# Fitting a nanobody to an acidic, partly hydrophobic surface

How do you cover hydrophobic side chains when carboxylates sit right beside them? Burying the former is usually rewarding, while the latter need polar partners to replace the water they lose. That was the problem posed by a largely helical site on bacterial toluene-4-monooxygenase system protein D.

The target sequence: MKTVEKLEEGLVGPVLRGVDADIIDAVIAAAEIDNPDREVVVEDRGGYVRVHARGRFRLTRETMERILGRPFELRELEPSLSAFAGHVETGDEEWVWRLHTAAREG

The starting nanobody: EVQLVESGGGLVQPGGSLRLSCAASGFTFSTYPMGWFRQAPGQEREFVALIRNYTGSTDYSDSARGRFTISRDNAKNTVYLQMNSLKPEDTGVYFCAATIFARARSPRDYEYWGQGTQVTVSS

In silico complex, binder last:
Amino acid sequence: MKTVEKLEEGLVGPVLRGVDADIIDAVIAAAEIDNPDREVVVEDRGGYVRVHARGRFRLTRETMERILGRPFELRELEPSLSAFAGHVETGDEEWVWRLHTAAREG
Amino acid sequence: EVQLVESGGGLVQPGGSLRLSCAASGFTFSTYPMGWFRQAPGQEREFVALIRNYTGSTDYSDSARGRFTISRDNAKNTVYLQMNSLKPEDTGVYFCAATIFARARSPRDYEYWGQGTQVTVSS
């Protein structure tokens, strides 16, 4: 059994808590779709789940609506979002988590 | 390539039990809800059961509720259907299927399908 590594340098993304089971299941499924070039890591910690990818994690409104079968705004994640790893950039159509160490000068 | 391979089908007497298994490969099993469908000769595929990817919550057809139990083992990439109190009307080919949708009772909701395993309930 490989030891689950700590939430370490390189993994970014949301930490979710069960307010709405449909939202949690949908984020985990959407992670696969919105991050096709990266391995999605799902870690269950007993009271919350970490849904991460290395370097960059993207979640889109379009994919969430497709999975849920209803209109969805990304702000609806907030009650379930207990924390996150990395820096998050939020918008109406997508939220993107990125590494802090990838500094930009402009 | 995505593969779903069902096993555990067979001939059983009314009132008997069978346990179906579905081994999955070629995709990230733990992110897909999984379902079981069945098809009797001359009929359309009929929803039997669904299990969610993370929460493990389940949904059953009226005919399955109380007799069948869907379960999954994400460490083994396998979904199961325990069938108890089998009746002749349960006879058919049972298919395992994978979907991205949170609620999926229609065959059209499922992207990946197995080839099926025959279940025959007969005296």
């Amino acid at each position: 059994m490989k030891t689950v590594e700590k939430l370490e340098e390189g993994l970014v993304g949301p930490v979710l808590r069960g307010v709405d089971a449909d939202i949690i299941d949908a984020v985990i499924a959407a992670a696969e779709i919105d991050n096709p070039d990266r391995e999605v890591v799902v870690e269950d910690r007993g009271g919350y789940v970490r849904v991460h990818a290395r370097g960059r994690f993207r979640l889109t409104r379009e994919t969430m609506e497709r999975i849920l079968g209803r209109p969805f705004e990304l702000r609806e994640l907030e009650p379930s979002l207990s924390a996150f790893a990395g820096h998050v950039e939020t918008g109406d159509e997508e939220w993107v988590w990125r590494l802090h160490t990838a500094a930009r000068e402009g | 390539e995505v593969q779903l391979v069902e096993s555990g089908g067979g001939l059983v007497q009314p009132g008997g039990s069978l346990r179906l298994s579905c081994a999955a490969s070629g995709f990230t099993f733990s992110t897909y809800p999984m379902g079981w469908f069945r098809q009797a000769p001359g009929q359309e595929r009929e929803f039997v059961a669904l299990i969610r990817n993370y929460t493990g919550s389940t949904d059953y057809s009226d005919s399955a509720r109380g007799r069948f139990t869907i379960s999954r083992d994400n460490a083994k990439n396998t979904v199961y259907l325990q069938m108890n109190s089998l009746k002749p009307e349960d006879t058919g080919v049972y298919f395992c299927a994978a979907t991205i949708f949170a609620r999926a009772r229609s065959p059209r909701d499922y992207e990946y399908w197995g080839q099926g395993t025959q279940v025959t309930v007969s005296s």

Every structure and outcome here was predicted by a model, and none was tested experimentally. Numbering runs sequentially along each chain, not by an antibody scheme, and all mutations were in the binder.

## Y54R

Predicted affinity decreased with Y54R. In the starting design, this CDR2 tyrosine lay against target I24, I28, D44 and V49, hydrogen bonding to D44 and, through its backbone, to D25. Arginine might seem a natural partner for those acids, but the candidate could not be placed reliably. Its charge probably suited the hydrophobic part of the patch poorly.

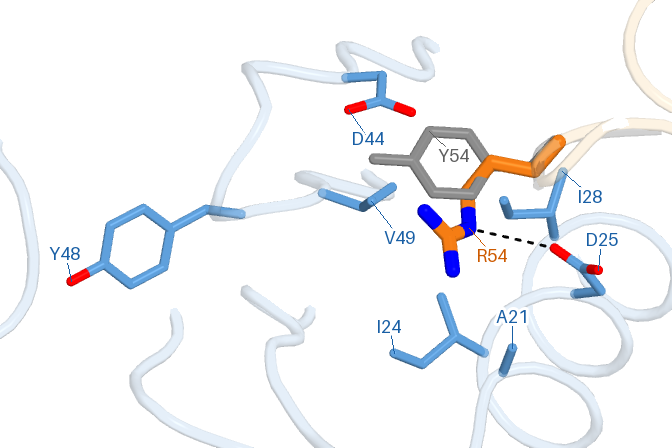
Y54R is shown near target I24, I28, D44 and V49, with the old side chain gray, the new one orange and target residues blue. Throughout, dashed lines are the polar contacts of just the one model drawn; the text counts only contacts that most of the models share.

## T31L/F101E

The pair T31L/F101E scored below the starting design. T31 in CDR1 had touched target I28, and F101 in CDR3 had rested on target R66 and I67. No dependable arrangement emerged. Trading a ring for a carboxylate near an acidic surface was a plausible cost, though neither mutation was tested alone.

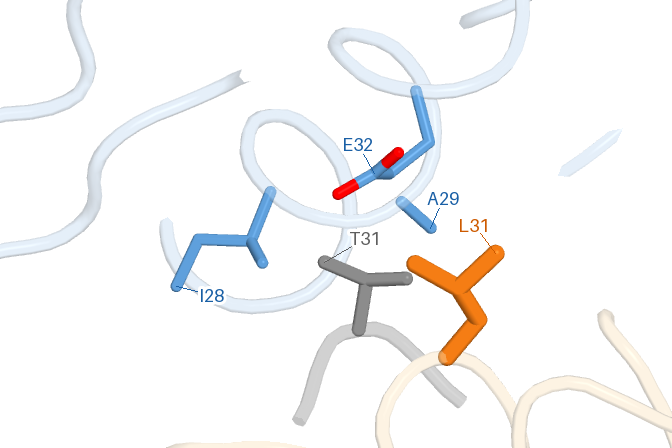
T31L is shown beside target I28, A29 and E32.

## Y54K

Y54K was computed to be unfavorable. Lysine's contacts were uncertain, but like arginine it replaced a flat ring with a flexible cation. Attraction to target D44 apparently could not make up for the ring's fit against I24, I28 and V49.

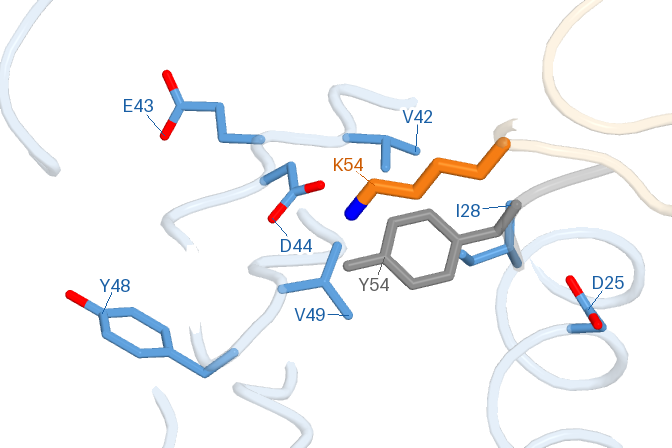
Y54K is overlaid on the earlier pose, near target I28, D44 and V49.

## N53Y/I100E/R103K

Together, N53Y/I100E/R103K were expected to reduce affinity. N53 had hydrogen bonded to the backbone of target D25, I100 had touched target I33, and R103 had formed a salt bridge with target D22. With no trustworthy complex to inspect, added bulk, a new negative charge and a shorter cation all remained suspects.

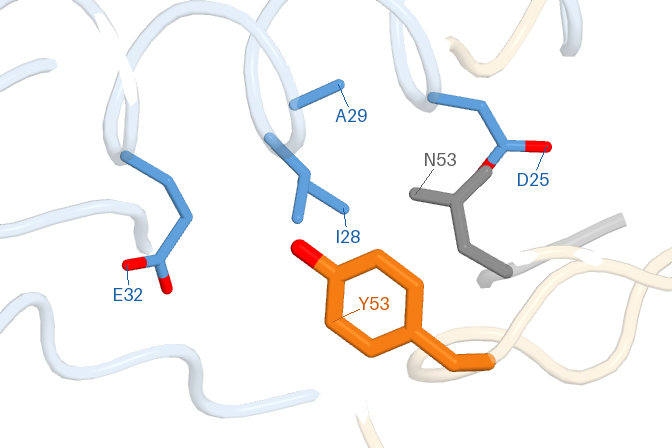
N53Y appears with target D25, I28, A29 and E32.

## T55G/G56R

Predicted affinity fell with T55G/G56R. In CDR2, T55 had contacted target A21 and held target D25 through both backbone and side-chain hydrogen bonds, while G56 had no lasting contact. The candidate's position was unresolved. Removing the hydroxyl or moving the loop's glycine could each have disturbed that grip.

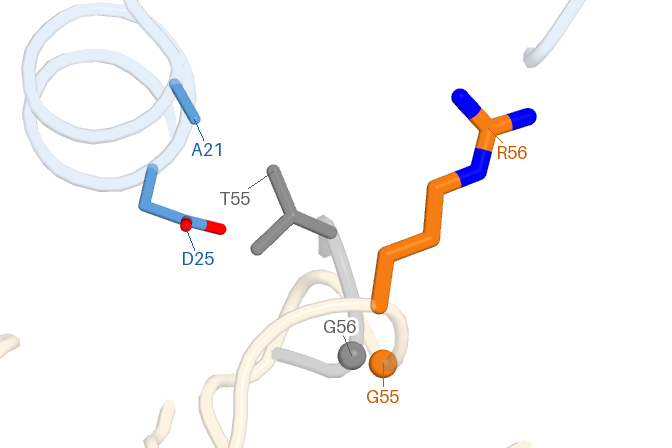
T55G/G56R is laid onto the earlier pose beside target A21 and D25.

## Y54M/F101G/R103Y

The candidate carrying Y54M/F101G/R103Y scored below the start. It gave up the ring beside target I24 and V49, the ring on target R66 and I67, and the charge paired with target D22. It found no convincing placement, and the cost could not be divided among the mutations.

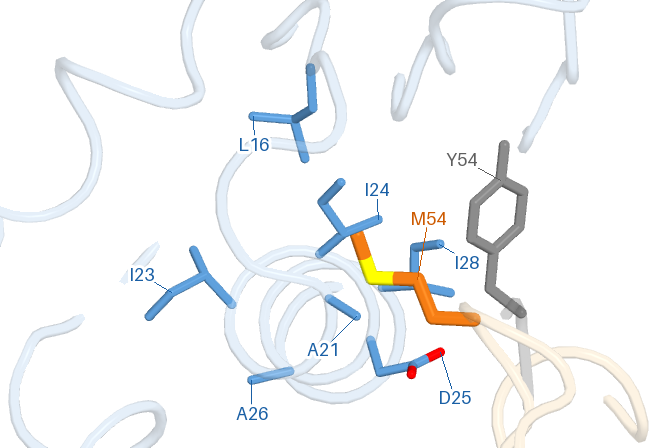
Y54M is superimposed on the earlier pose near target I24, D25 and I28.

## T28K/T55N

T28K/T55N was computed to be unfavorable. T28 in CDR1 had hydrogen bonded to target E32, and T55 to target D25. Lysine and asparagine can both donate hydrogen bonds, yet no reliable complex formed, perhaps because their donors reach to different distances than a threonine hydroxyl.

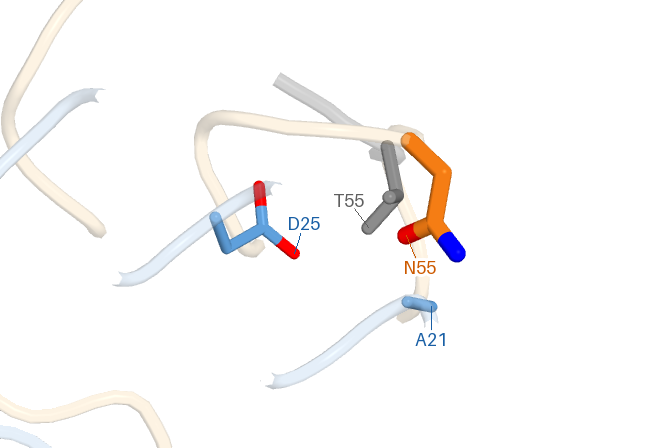
T55N is overlaid on the earlier pose with target A21 and D25.

## T55A

On its own, T55A decreased predicted affinity. Alanine kept a backbone able to bond to target D25 but lacked threonine's hydroxyl and some of its bulk. Although the new contacts were uncertain, this suggested that the side-chain hydrogen bond mattered.

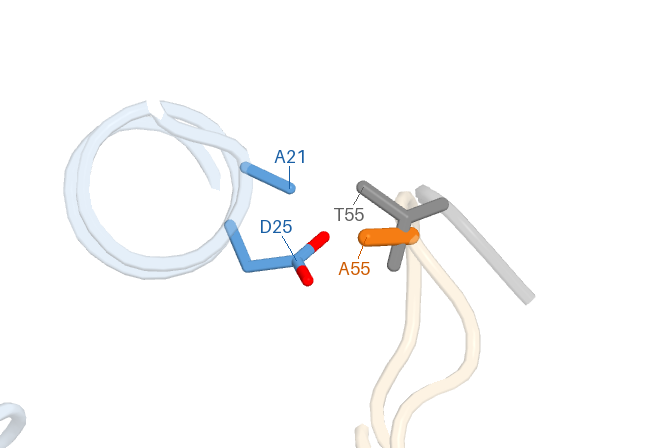
T55A is shown next to target A21 and D25.

## T55R/I100V/F101Y

The combination T55R/I100V/F101Y was expected to reduce affinity. The CDR3 changes were conservative, shortening the side chain on target I33 and adding a hydroxyl to the ring on target R66 and I67. Arginine was a more drastic replacement beside target D25, but without a settled geometry none could be singled out.

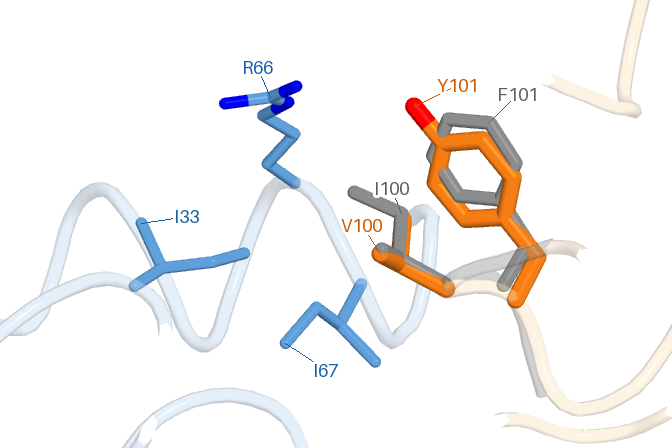
F101Y and I100V are laid onto the earlier pose near target I33, R66 and I67.

## N53S

N53S scored below the starting design. This CDR2 asparagine had leaned against target D25 and bonded to its backbone. Serine is also polar, but may have been too short to do the same, and the candidate had no well-defined position.

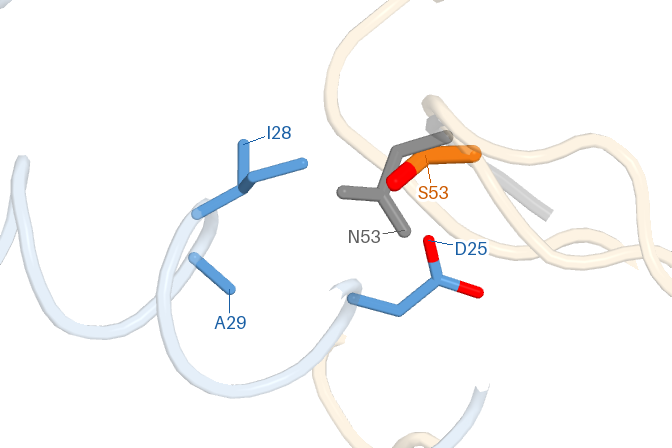
N53S appears beside target D25, I28 and A29.

## Y54R/T55N

Predicted affinity decreased with Y54R/T55N. The pair removed both the ring against target I24, I28 and V49 and the hydroxyl serving target D25. As with Y54R alone, the binder could not be positioned with confidence.

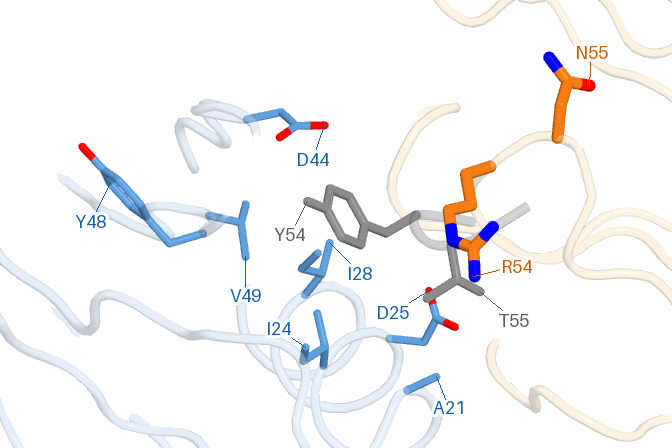
Y54R/T55N is shown among target A21, I24, D25, I28 and D44.

## R52H

R52H was computed to be unfavorable, leaving the start as the best design so far. R52 in CDR2 had formed a salt bridge with target D22 and lain against D25. Histidine's contacts were unresolved, but being shorter and mostly neutral, it probably could not sustain that pairing.

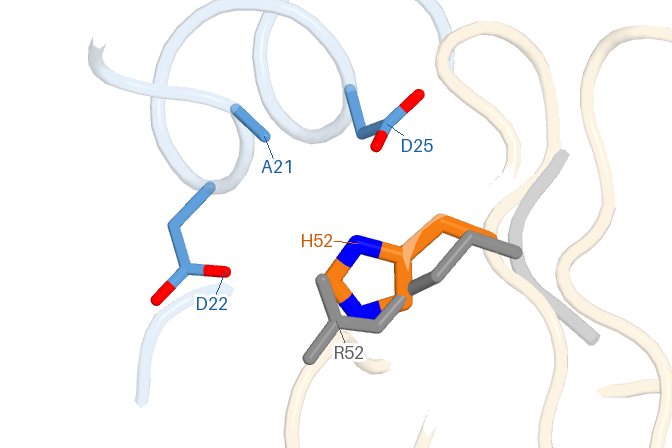
R52H is drawn with target A21, D22 and D25.

## T31I

Predicted affinity increased with T31I, which was carried forward. Threonine had touched target I28, whereas isoleucine rested against target E32, a helical turn away. Meanwhile, binder Y54 stopped packing against target D44. A larger nonpolar group may have covered the glutamate's carbon stem well, though the contacts alone did not clearly explain the gain.

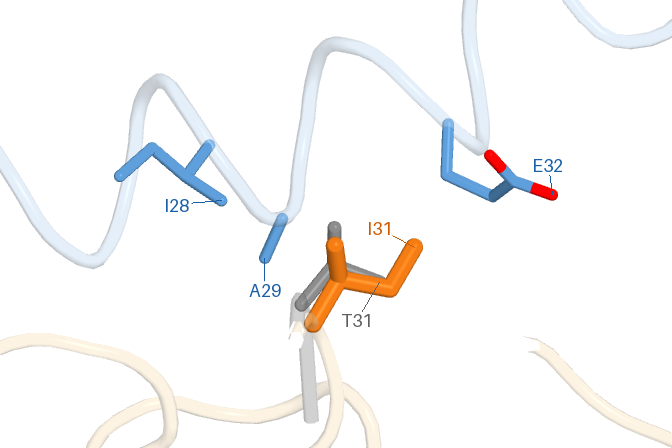
T31I is shown beside target I28, A29 and E32.

## A102D

A102D scored far below the best design so far. This CDR3 alanine had touched target I67 and shared a backbone-to-backbone hydrogen bond with it. The candidate had no credible placement, plausibly because aspartate brought a charge against nonpolar surface and close to target D22.

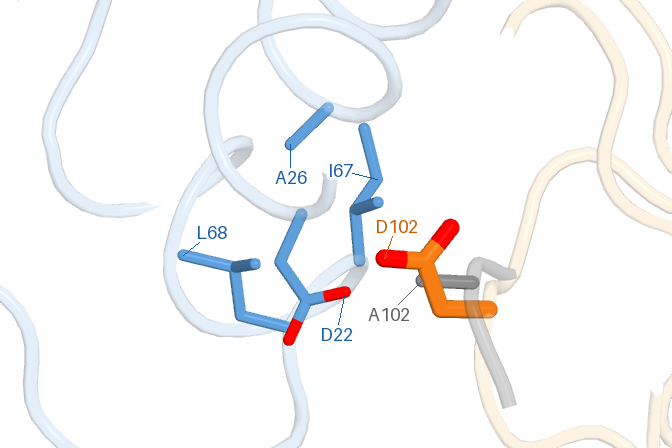
A102D appears with target D22, A26, I67 and L68.

## T55S/S57K/A102L

T55S/S57K/A102L was expected to enhance affinity, and all three mutations joined T31I. S55 lost threonine's packing but kept the backbone and side-chain hydrogen bonds to target D25. K57 reached target A21, where S57 had made no steady contact. L102 gave up the backbone bond to target I67 while spreading across target D22, D25, A26 and I67. Broader packing may have outweighed the lost bond, but the credit belonged to the set.

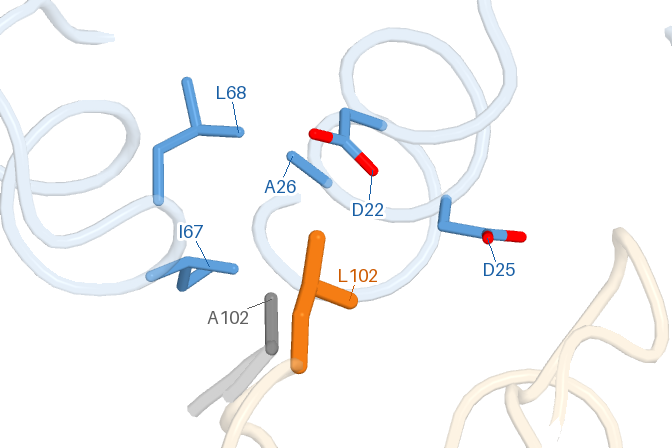
A102L is shown among target D22, D25, A26 and I67.

## Y54H/I100L

With Y54H/I100L, predicted affinity increased greatly, and both mutations were kept. Histidine preserved the tyrosine's contacts with target I24, I28, D44 and V49 and its backbone bond to D25, consistent with a preference for a ring here. In CDR3, I100 had touched only target I33, while leucine also reached A29 and E32.

Elsewhere, binder Y32 gained packing and a hydrogen bond with target E32, and binder F101 regained contact with target I67. The loops seemed to sit more closely along the helix, though either mutation could have contributed.

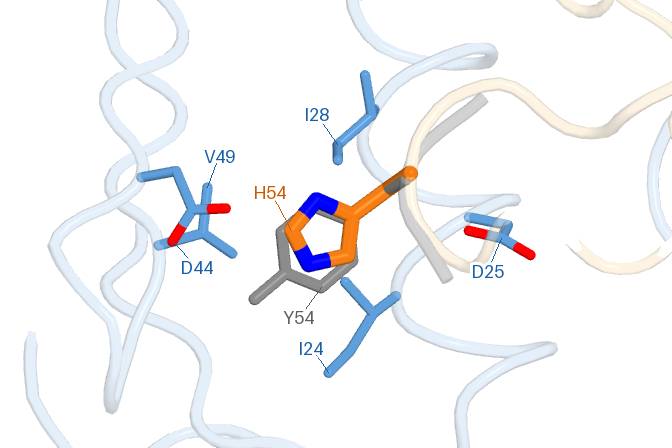
Y54H is drawn with target I24, D25, I28, D44 and V49.

## I31T/H54Y/S55T

Restoring three starting residues through I31T/H54Y/S55T decreased predicted affinity, so the candidate was set aside. I31 had by then spanned target I28, E32 and V40, whereas threonine touched only E32. Y54 hydrogen bonded to target D44 and shifted its packing from D44 to V42, and T55 recovered packing on target A21 and D25.

However, binder Y32 lost its hydrogen bond to target E32, and binder K57 lost a salt bridge it had acquired with target D22. The local gains apparently did not repay the losses across the interface.

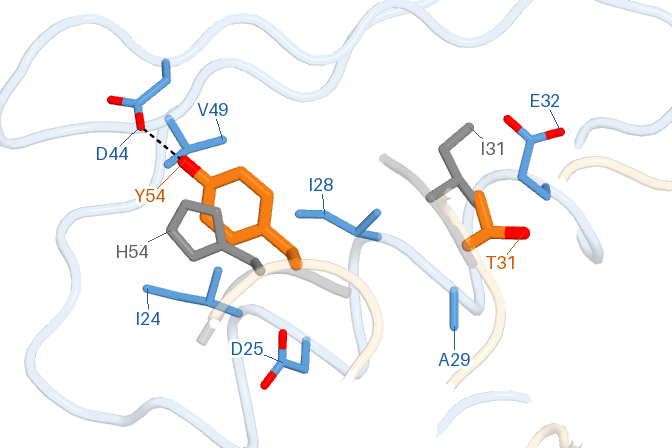
H54Y and I31T are shown with target I24, I28, E32, D44 and V49.

## T31I/Y54H/T55S/S57K/I100L/A102L

The best design overall carried these six mutations. It scored far above the start, and its interface was predicted with confidence.

Its sequence: EVQLVESGGGLVQPGGSLRLSCAASGFTFSIYPMGWFRQAPGQEREFVALIRNHSGKTDYSDSARGRFTISRDNAKNTVYLQMNSLKPEDTGVYFCAATLFLRARSPRDYEYWGQGTQVTVSS

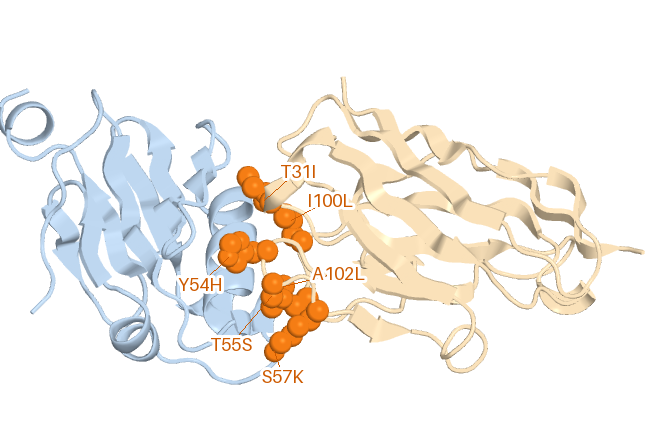
The whole final complex is shown with the target pale blue, the binder pale orange and side chains that differ from the start as orange spheres.

## What the predictions favored

Around the target's acids, the predictions favored well-placed polar groups from CDR2. R52 paired with target D22 and D25, K57 paired with D22, N53 bonded to the backbone of D25, and a small hydroxyl-bearing residue at binder position 55 met its carboxylate. In CDR1, Y32 supplied a hydrogen bond to target E32.

Around those anchors, they favored a ring at binder position 54 against target I24, I28 and V49, with histidine in the best combination. Nonpolar side chains covered the rest: I31 on target I28, E32 and V40, L100 on target A29, E32 and I33, F101 on target R66 and I67, and L102 on target D25, A26 and I67.

The predictions argued against flexible cations at binder position 54, losing the hydroxyl at 55, shortening 52 or 53, and especially aspartate at 102. Glutamate at 100 or 101 also looked unpromising, though it appeared only in combinations. Even on this acidic surface, positive charge seemed useful only where it could reach a carboxylate without displacing a ring or a hydrogen bond.